Mutating a minibinder against a DUF1877 domain-containing protein

Our target is a DUF1877 domain-containing protein, or possibly one domain of it: MTAPSPFAEIFVSTHADALSRASQLDSGDAEDTGGLRIPGVSDYEIEQLGSLVGTAVHAPGADYELTMVDVSSDSLLAVPSTMVRALADLLVYESEEGEGNAVERVAAAWVDQEDLPFDAREAYDYVEQLAKLAADVDDSNRQELFVWASS

We start from this minibinder of 94 residues: SREFRELRKAAFRAYRAALYAVLQEADEILQRTEEGRRVIREAREAGEPPLQQAIESGRGFDPEELAELRRRLAQAKFEYKELEREIDEEEARA

Predicted structure:
Amino acid sequence: MTAPSPFAEIFVSTHADALSRASQLDSGDAEDTGGLRIPGVSDYEIEQLGSLVGTAVHAPGADYELTMVDVSSDSLLAVPSTMVRALADLLVYESEEGEGNAVERVAAAWVDQEDLPFDAREAYDYVEQLAKLAADVDDSNRQELFVWASS
Amino acid sequence: SREFRELRKAAFRAYRAALYAVLQEADEILQRTEEGRRVIREAREAGEPPLQQAIESGRGFDPEELAELRRRLAQAKFEYKELEREIDEEEARA
């Protein structure tokens, strides 16, 4: 008997829709429809990524802790607005000459720091997609960024 | 190294479990009264995490209940940060 491979799903939604999505994911009935799936990571690796992003955009010391949304699902977490802003800033951050872009630096650091089942090139694509999702969050429509982690 | 990453991850999971236990108790307390259920409903309508919001505001709790919940949250975070620091120091010596 083999458990399914762990992953995290990251998505933009309202609070109510996030609870509905988490219910589907918790039951194993969810279709793979929109959002970003990152294999082999949990809420731990996502929080470590948040710290690296904060450092890269010169916002250290901000609290990037993911927060539980509701007791109905311990797998569903909300990304704090400070981390959402730092992620979005990553896409446009002006790096010094010779540094490589901020997304590249964060992805390389994440792979070096954590035991990830993908390399720096794949991590770059994941971090870039995550940053683009964060940039898409529309506060005026009560959207937030959510993480569901299979464990 | 790999062993230190596993220690950090274990410390993190213990912290998360302690947080979840406090939030489950807060939910049980709030569900007992009409005021508590109203606090939860209002936070959900506002699109906010209802239990964290309730603990921050204190609405729906006796002062002694609130102080104990806040104490447990603070203690859990303190213990996690101390473990994280200890693991970092051990790794630096290795």
């Amino acid at each position: 008997m083999t458990a399914p491979s762990p992953f995290a799903e990251i998505f933009v939604s309202t609070h109510a829709d996030a609870l509905s999505r988490a219910s589907q994911l918790d039951s194993g009935d969810a279709e793979d429809t929109g959002g970003l799936r990152i294999p082999g990571v949990s809420d731990y690796e996502i929080e470590q990524l948040g710290s690296l992003v904060g450092t890269a955009v010169h916002a250290p010391g901000a609290d990037y802790e993911l927060t539980m949304v509701d007791v109905s699902s311990d797998s569903l977490l909300a990304v704090p607005s400070t981390m959402v802003r730092a992620l979005a800033d990553l896409l446009v951050y002006e790096s010094e000459e010779g540094e490589g872009n901020a997304v590249e630096r964060v992805a390389a650091a994440w792979v070096d720091q954590e035991d990830l089942p993908f390399d720096a090139r794949e991590a770059y694509d994941y971090v870039e997609q995550l940053a683009k999702l964060a940039a898409d969050v529309d506060d005026s429509n009560r959207q937030e960024l959510f993480v569901w982690a299979s464990s | 190294s790999r062993e230190f990453r596993e220690l950090r991850k274990a410390a993190f999971r213990a912290y998360r479990a302690a947080l979840y236990a406090v939030l489950q108790e807060a939910d049980e307390i709030l569900q007992r009264t009409e005021e508590g259920r109203r606090v939860i409903r209002e936070a959900r309508e506002a699109g906010e995490p209802p239990l964290q919001q309730a603990i921050e505001s204190g609405r729906g709790f006796d002062p002694e209940e609130l102080a104990e919940l806040r104490r447990r949250l603070a203690q859990a975070k303190f213990e996690y940060k101390e473990l994280e620091r200890e693991i970092d120091e051990e790794e630096a010596r290795a």

The site is largely acidic. In one part, the target's Asp43, Glu45 and Glu47 flank Tyr44, with Asp63, Glu65, Glu114 and Asp115 on neighbouring loops. Further along, the target offers the nonpolar side chains of Met68, Val69 and Val71, set among Asp70 and Asp74. The binder lays its first helix across both parts, meeting the first with basic and aromatic residues, and its other three helices add polar contacts.

Every structure and every effect on binding here is a presumably sensible guess by a structure prediction model, and none is a measurement. Each trial makes one or more mutations in the best design so far, which we call the reference. The mutated residues always belong to the binder.

Trial 1. We begin with isoleucine in place of Arg8, glutamate in place of Arg16 and asparagine in place of Gly47. On the first helix, Arg8 only grazes the target's Tyr44, while Arg16 forms salt bridges with the target's Asp43, Glu47 and Glu65 and a hydrogen bond to its Leu66 backbone. Gly47, in a loop, brushes the target's His15 and Glu144. The set is predicted to destabilize the complex severely, and the starting design remains the reference. The variant cannot be placed reliably on the target, so we have no new contacts to inspect. A likely culprit is the negative charge brought among three carboxylates at position 16, though the trial does not isolate it.

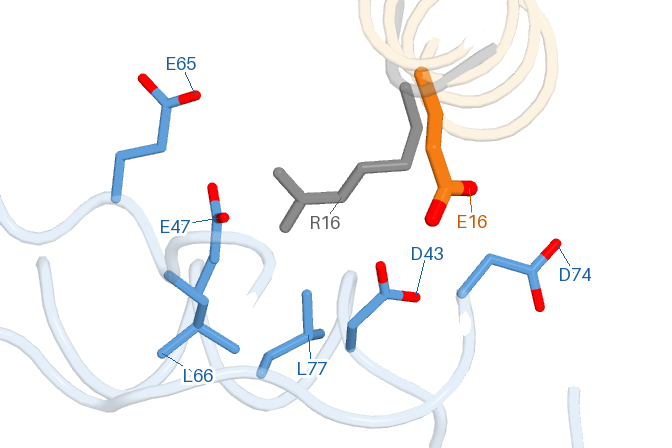
Glutamate in place of Arg16, overlaid on the earlier pose, with the old side chain gray, the new one orange, and target residues including Asp43, Glu47 and Glu65 blue. Dashes in these pictures mark polar contacts in a single prediction; the text counts only contacts that most of the models share.

Trial 2. Now we have leucine in place of Tyr20, leucine in place of Gln24 and, again, asparagine in place of Gly47. On the first helix, Tyr20 rests against the target's Met68 and Asp74, and Gln24 just reaches its Val71; Gly47 has only the faint contacts we saw before. This variant is superior by the score and becomes the reference, with all three mutations. Leu20 keeps the tyrosine's partners, and Leu24 settles against Val71. Asn47 lies against the target's His15 and Arg142 and hydrogen bonds to both backbones, while its own backbone bonds to His15. The binder's Leu51 and Gln52 also gain contacts with the target's Val71 and Thr67, respectively. Better cover for the valine and a firmer loop may both contribute, but we cannot divide the credit.

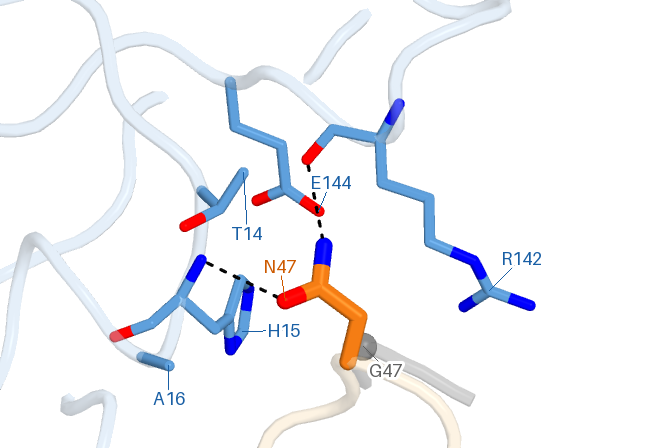
Asparagine in place of Gly47, with the target's His15, Arg142 and Glu144.

Trial 3. Next comes methionine in place of Leu23, a first-helix residue that leans on the target's Met68. The predicted effect is neutral, so we keep the leucine. Met23 touches the same partner, and presumably one medium-sized nonpolar side chain serves as well as the other.

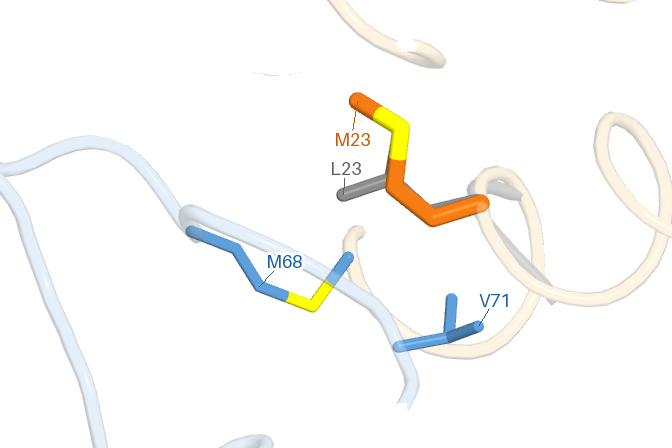
Methionine in place of Leu23, beside the target's Met68 and Val71.

Trial 4. This trial combines histidine in place of Arg5, phenylalanine in place of Leu24 and tyrosine in place of Pro50. Arg5, early in the first helix, lies against the target's Glu114, and Leu24 against its Val71. Pro50, on the third helix, skims the target's Val69 and Asp70. The variant comes out far behind in the prediction and is dropped. No dependable arrangement of the two chains emerges, so contacts cannot tell us why. Lost charge near an acidic loop and crowding by the new rings are both possible.

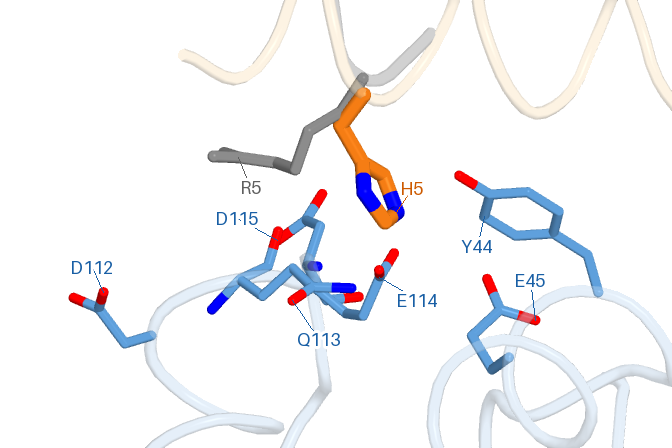
Histidine in place of Arg5, overlaid on the earlier pose, with the target's Tyr44, Glu114 and Asp115.

Trial 5. Here the only mutation is tyrosine in place of Arg5, the neighbour of the target's Glu114. The predicted effect is strongly negative, and the arginine stays. Again the binder's position is uncertain, but this time one mutation is responsible. The target's Asp112, Glu114 and Asp115 make this loop very negative, so we can infer that a long, positively charged side chain suits it better than a neutral ring. That could apply to the histidine too.

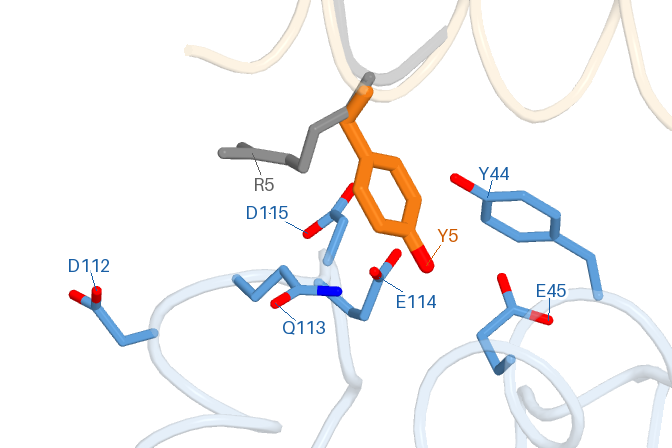
Tyrosine in place of Arg5, overlaid on the earlier pose, with the target's Asp112, Glu114 and Asp115.

Trial 6. Along the first helix, we get arginine in place of Lys9, asparagine in place of Tyr15 and asparagine in place of Leu24. Lys9 rests on the target's Tyr44 and pairs with its Glu45. Tyr15 lies against the target's Glu65 and hydrogen bonds to it, and Leu24 covers the target's Val71. The combination is predicted to be very harmful, and none of it is kept. Arg9 preserves both of the lysine's interactions, but Asn15 has no lasting contact and Asn24 hardly reaches the valine. The binder's Gln52 also leaves the target's Thr67, and the binder's Lys77 loses its salt bridge to the target's Asp63. Suspicion therefore falls on the two short, polar asparagines, although neither is tested alone.

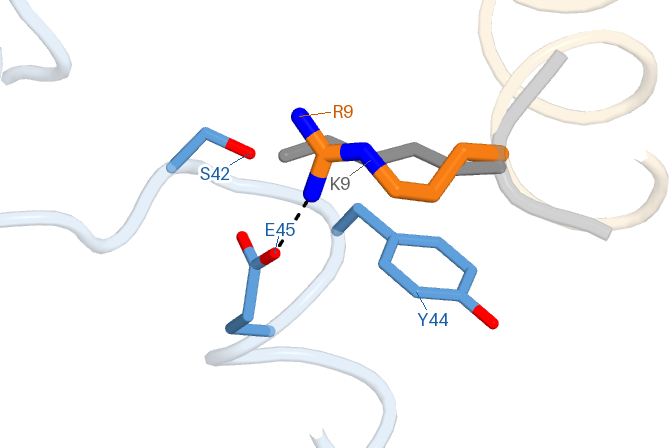
Arginine in place of Lys9, with the target's Ser42, Tyr44 and Glu45.

Trial 7. At the tip of the first helix, consider lysine in place of Arg2, which has no consistent partner on the target. The two designs come out about level in the prediction, and the reference stands. Lys2 makes only glancing contact with the target's Asp115. Exchanging one positive residue for another at the rim probably alters little.

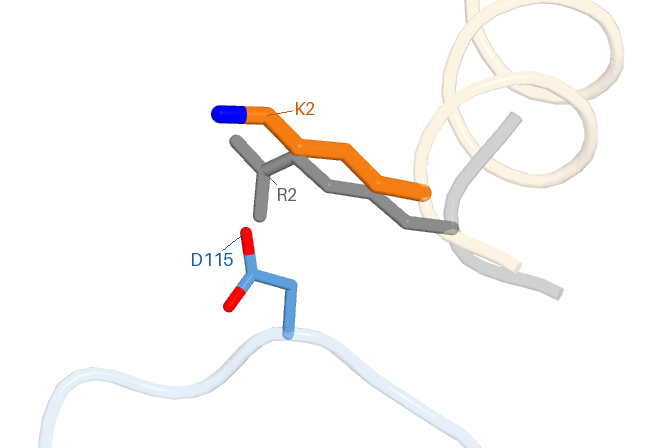
Lysine in place of Arg2, near the target's Asp115.

Trial 8. Now take leucine in place of Arg16. In the current reference, this arginine forms salt bridges with the target's Asp43 and Glu47 and bonds to its Leu66 backbone. The variant is far inferior by the score, so we discard it. Leu16 does find nonpolar partners in the target's Met68 and Leu77, and the binder's Arg5 and Arg8 gain contacts. But the polar interactions of Arg16 are gone, and the binder's Leu20, Asp27 and Gln52 lose touch with the target's Asp74, Val71 and Thr67, respectively. Nonpolar contact apparently cannot replace a positive charge among these carboxylates.

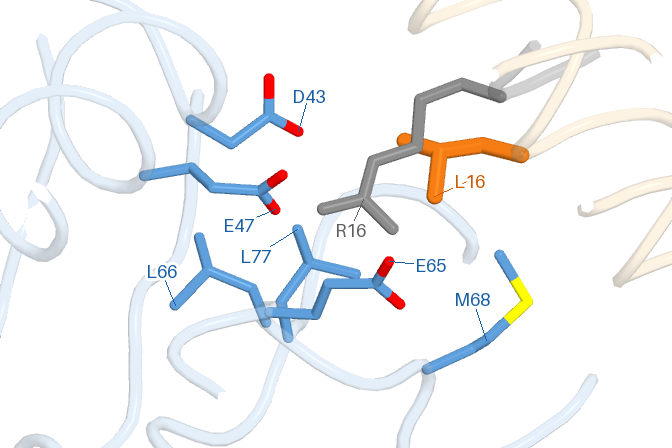
Leucine in place of Arg16, with the target's Asp43, Glu47, Met68 and Leu77.

Trial 9. On the third helix, we have glutamine in place of Leu51, which sits against the target's Val71. The mutation is predicted to stabilize the complex, and this design becomes the reference. Gln51 still lies against the valine and now also hydrogen bonds to its backbone. Nearby, the binder's Pro50 gains contact with the target's Asp70, while the binder's Gln52 slips away from the target's Thr67. The likely advantage is that glutamine's methylene groups preserve the packing while its amide makes a bond that leucine cannot.

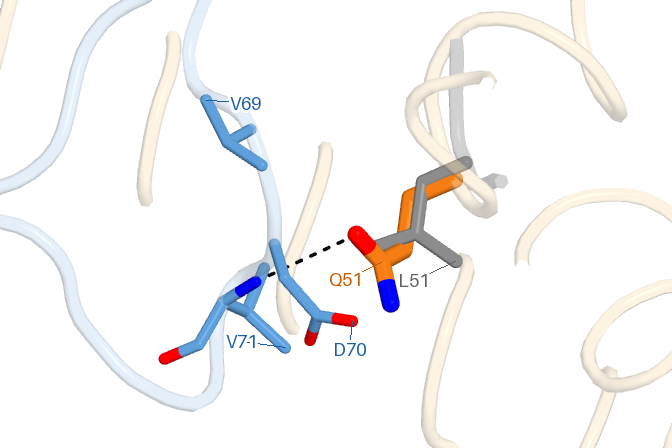
Glutamine in place of Leu51, with the target's Val69, Asp70 and Val71.

Trial 10. In the loop before that helix comes alanine in place of Pro49, which touches the target's Thr67 and Val69. The change is predicted to be harmless but brings no clear gain, and the proline stays. Ala49 keeps only the Val69 contact, which suggests that neither the ring nor its contact with Thr67 contributes much.

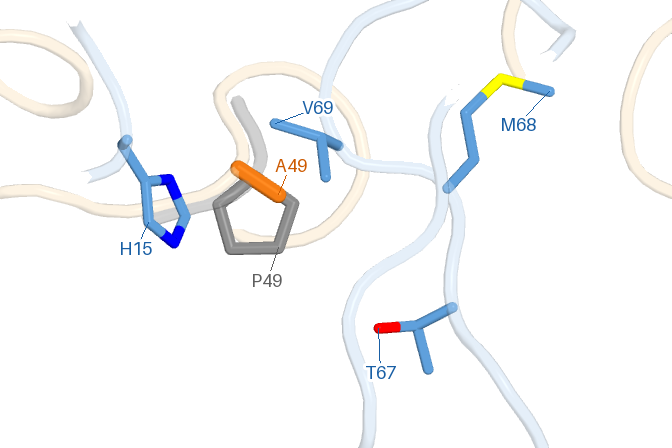
Alanine in place of Pro49, with the target's Thr67, Met68 and Val69.

Trial 11. This variant carries tyrosine in place of Arg16, methionine in place of Leu24 and valine in place of Pro49. In the reference, Arg16 now pairs with the target's Asp43, Leu24 meets its Val71, and Pro49 its Thr67 and Val69. The prediction puts the variant a long way behind, and we set it aside. Tyr16 hydrogen bonds to the target's Glu47 and Leu66 backbone and touches its Met68. Met24 stays on Val71, and Val49 meets Met68 and Val69. Elsewhere, the binder's Tyr15 no longer rests against the target's Glu65, and its Asn47 and Gln51 lose their bonds to the target backbone at His15 and Val71. The mutations are confounded, but loss of the positive charge at position 16 would fit glutamate, leucine and tyrosine alike.

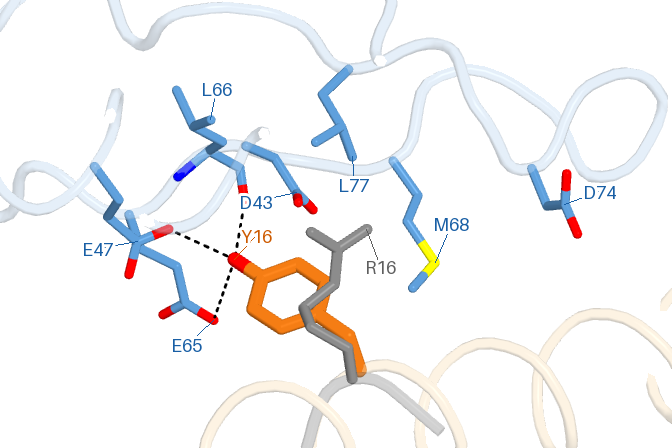
Tyrosine in place of Arg16, with the target's Asp43, Glu47, Leu66 and Met68.

Trial 12. On the second helix, we find serine in place of Arg44, which forms a salt bridge with the target's Asp70. By the score, the variant is about equal to the reference, which we retain. Ser44 makes no regular contact with the target, but the binder's Gln51 picks up a hydrogen bond to Asp70. That may compensate, or this salt bridge may simply be worth little.

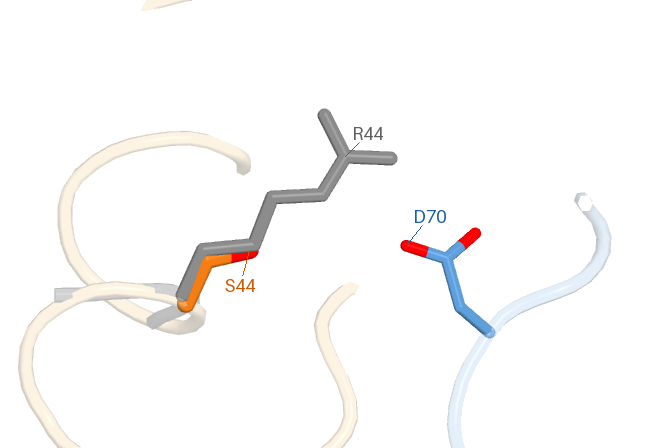
Serine in place of Arg44, with the target's Asp70.

Trial 13. Next is methionine in place of Pro50, the third-helix residue that now rests on the target's Asp70. The predicted effect is negligible, and the mutation is not adopted. Met50 keeps that contact, and its backbone hydrogen bonds to the backbone of the target's Val69, plausibly through the amide hydrogen that proline lacks. The binder's Gln51 also bonds to Asp70. In return, the binder loses the Arg44 salt bridge and the contact of Pro49 with Val69, and its Asp27 comes close to the like-charged Asp70. Gains and losses seem to cancel.

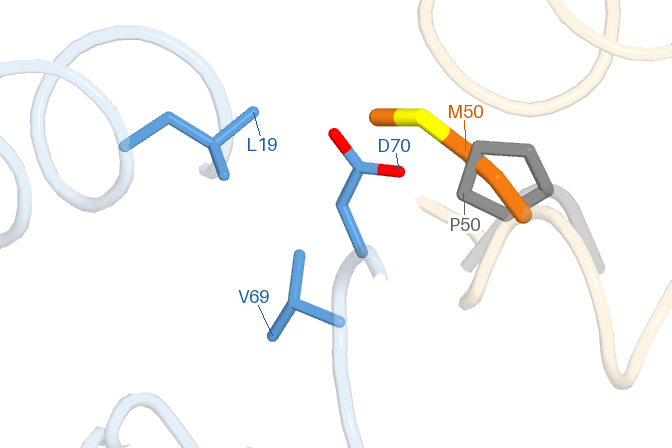
Methionine in place of Pro50, with the target's Leu19, Val69 and Asp70.

Trial 14. Here we have phenylalanine in place of Leu24, leucine in place of Gln52 and phenylalanine in place of Lys81. Leu24 covers the target's Val71, and Gln52, on the third helix, grazes its Thr67 and Met68. Lys81, on the fourth, has no settled target contact. Together they are predicted to be neither helpful nor harmful, leaving the reference unchanged. Each new residue behaves much like the old, though the binder's Pro49 parts from Thr67. Position 24 thus appears to accept a ring, which makes Phe24 a less likely cause of the result in trial 4.

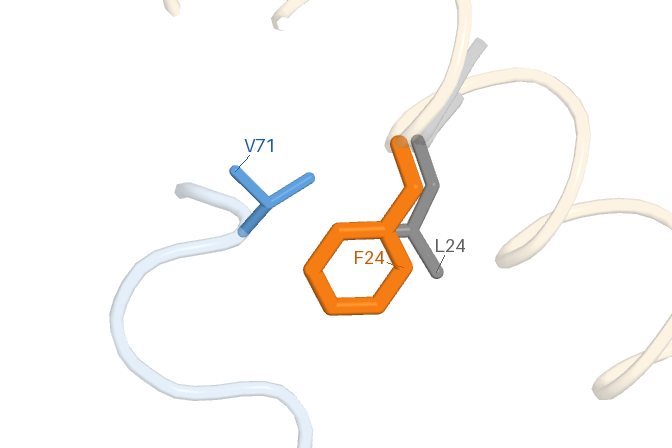
Phenylalanine in place of Leu24, beside the target's Val71.

Trial 15. Back on the first helix, take asparagine in place of Leu23, which leans on the target's Met68. The predicted stability of the complex is about the same, and the leucine remains. Asn23 still touches Met68, while the binder's Pro49 loses contact with the target's Thr67. Since methionine is tolerated too, this position seems undemanding about polarity.

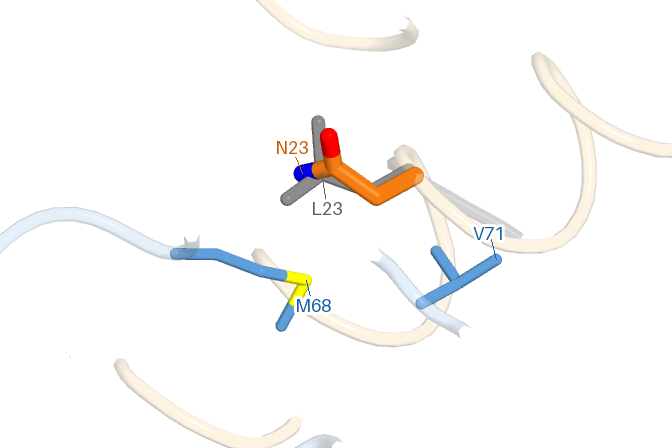
Asparagine in place of Leu23, beside the target's Met68 and Val71.

The best design overall is that of trial 9, which differs from the start by Leu20, Leu24, Asn47 and Gln51. It comes out ahead of the starting design in the prediction, and its interface is modelled with confidence.

Here is its sequence: SREFRELRKAAFRAYRAALLAVLLEADEILQRTEEGRRVIREAREANEPPQQQAIESGRGFDPEELAELRRRLAQAKFEYKELEREIDEEEARA

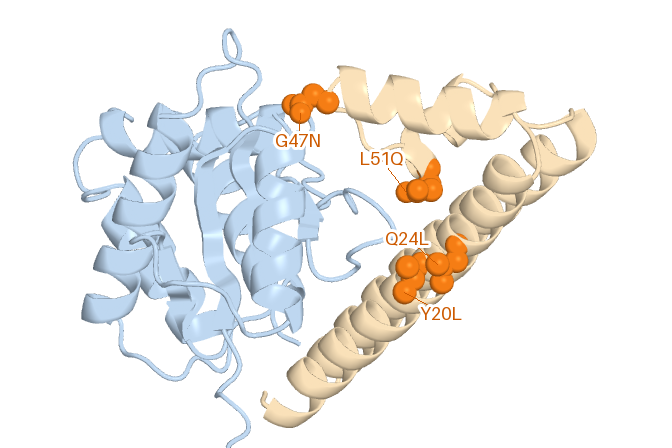
The whole final complex, with the target pale blue, the binder pale orange, and the side chains that differ from the start as orange spheres.

So what does this target want? Facing its acidic clusters, the predictions favor arginine at binder positions 5 and 16, each supported by a single mutation. Between them, the binder's Lys9, Phe12 and Tyr15 engage the target around Tyr44 and Glu65, and its Lys77 pairs with the target's Asp63 and Glu65. These basic and aromatic residues look worth keeping, although none is tested alone.

Toward the target's Met68 and Val71, the predictions favor leucines at binder positions 20 and 24, as a package with an asparagine at 47 that bonds to the target backbone at His15 and Arg142. At binder position 51, they favor a glutamine that both covers Val71 and bonds to its backbone. Binder positions 2, 23, 44, 49 and 50 each accept at least one substitution with little predicted change. The predictions argue against placing short polar residues at 15 and 24 together and, most clearly, against giving up the positive charge at 5 or 16.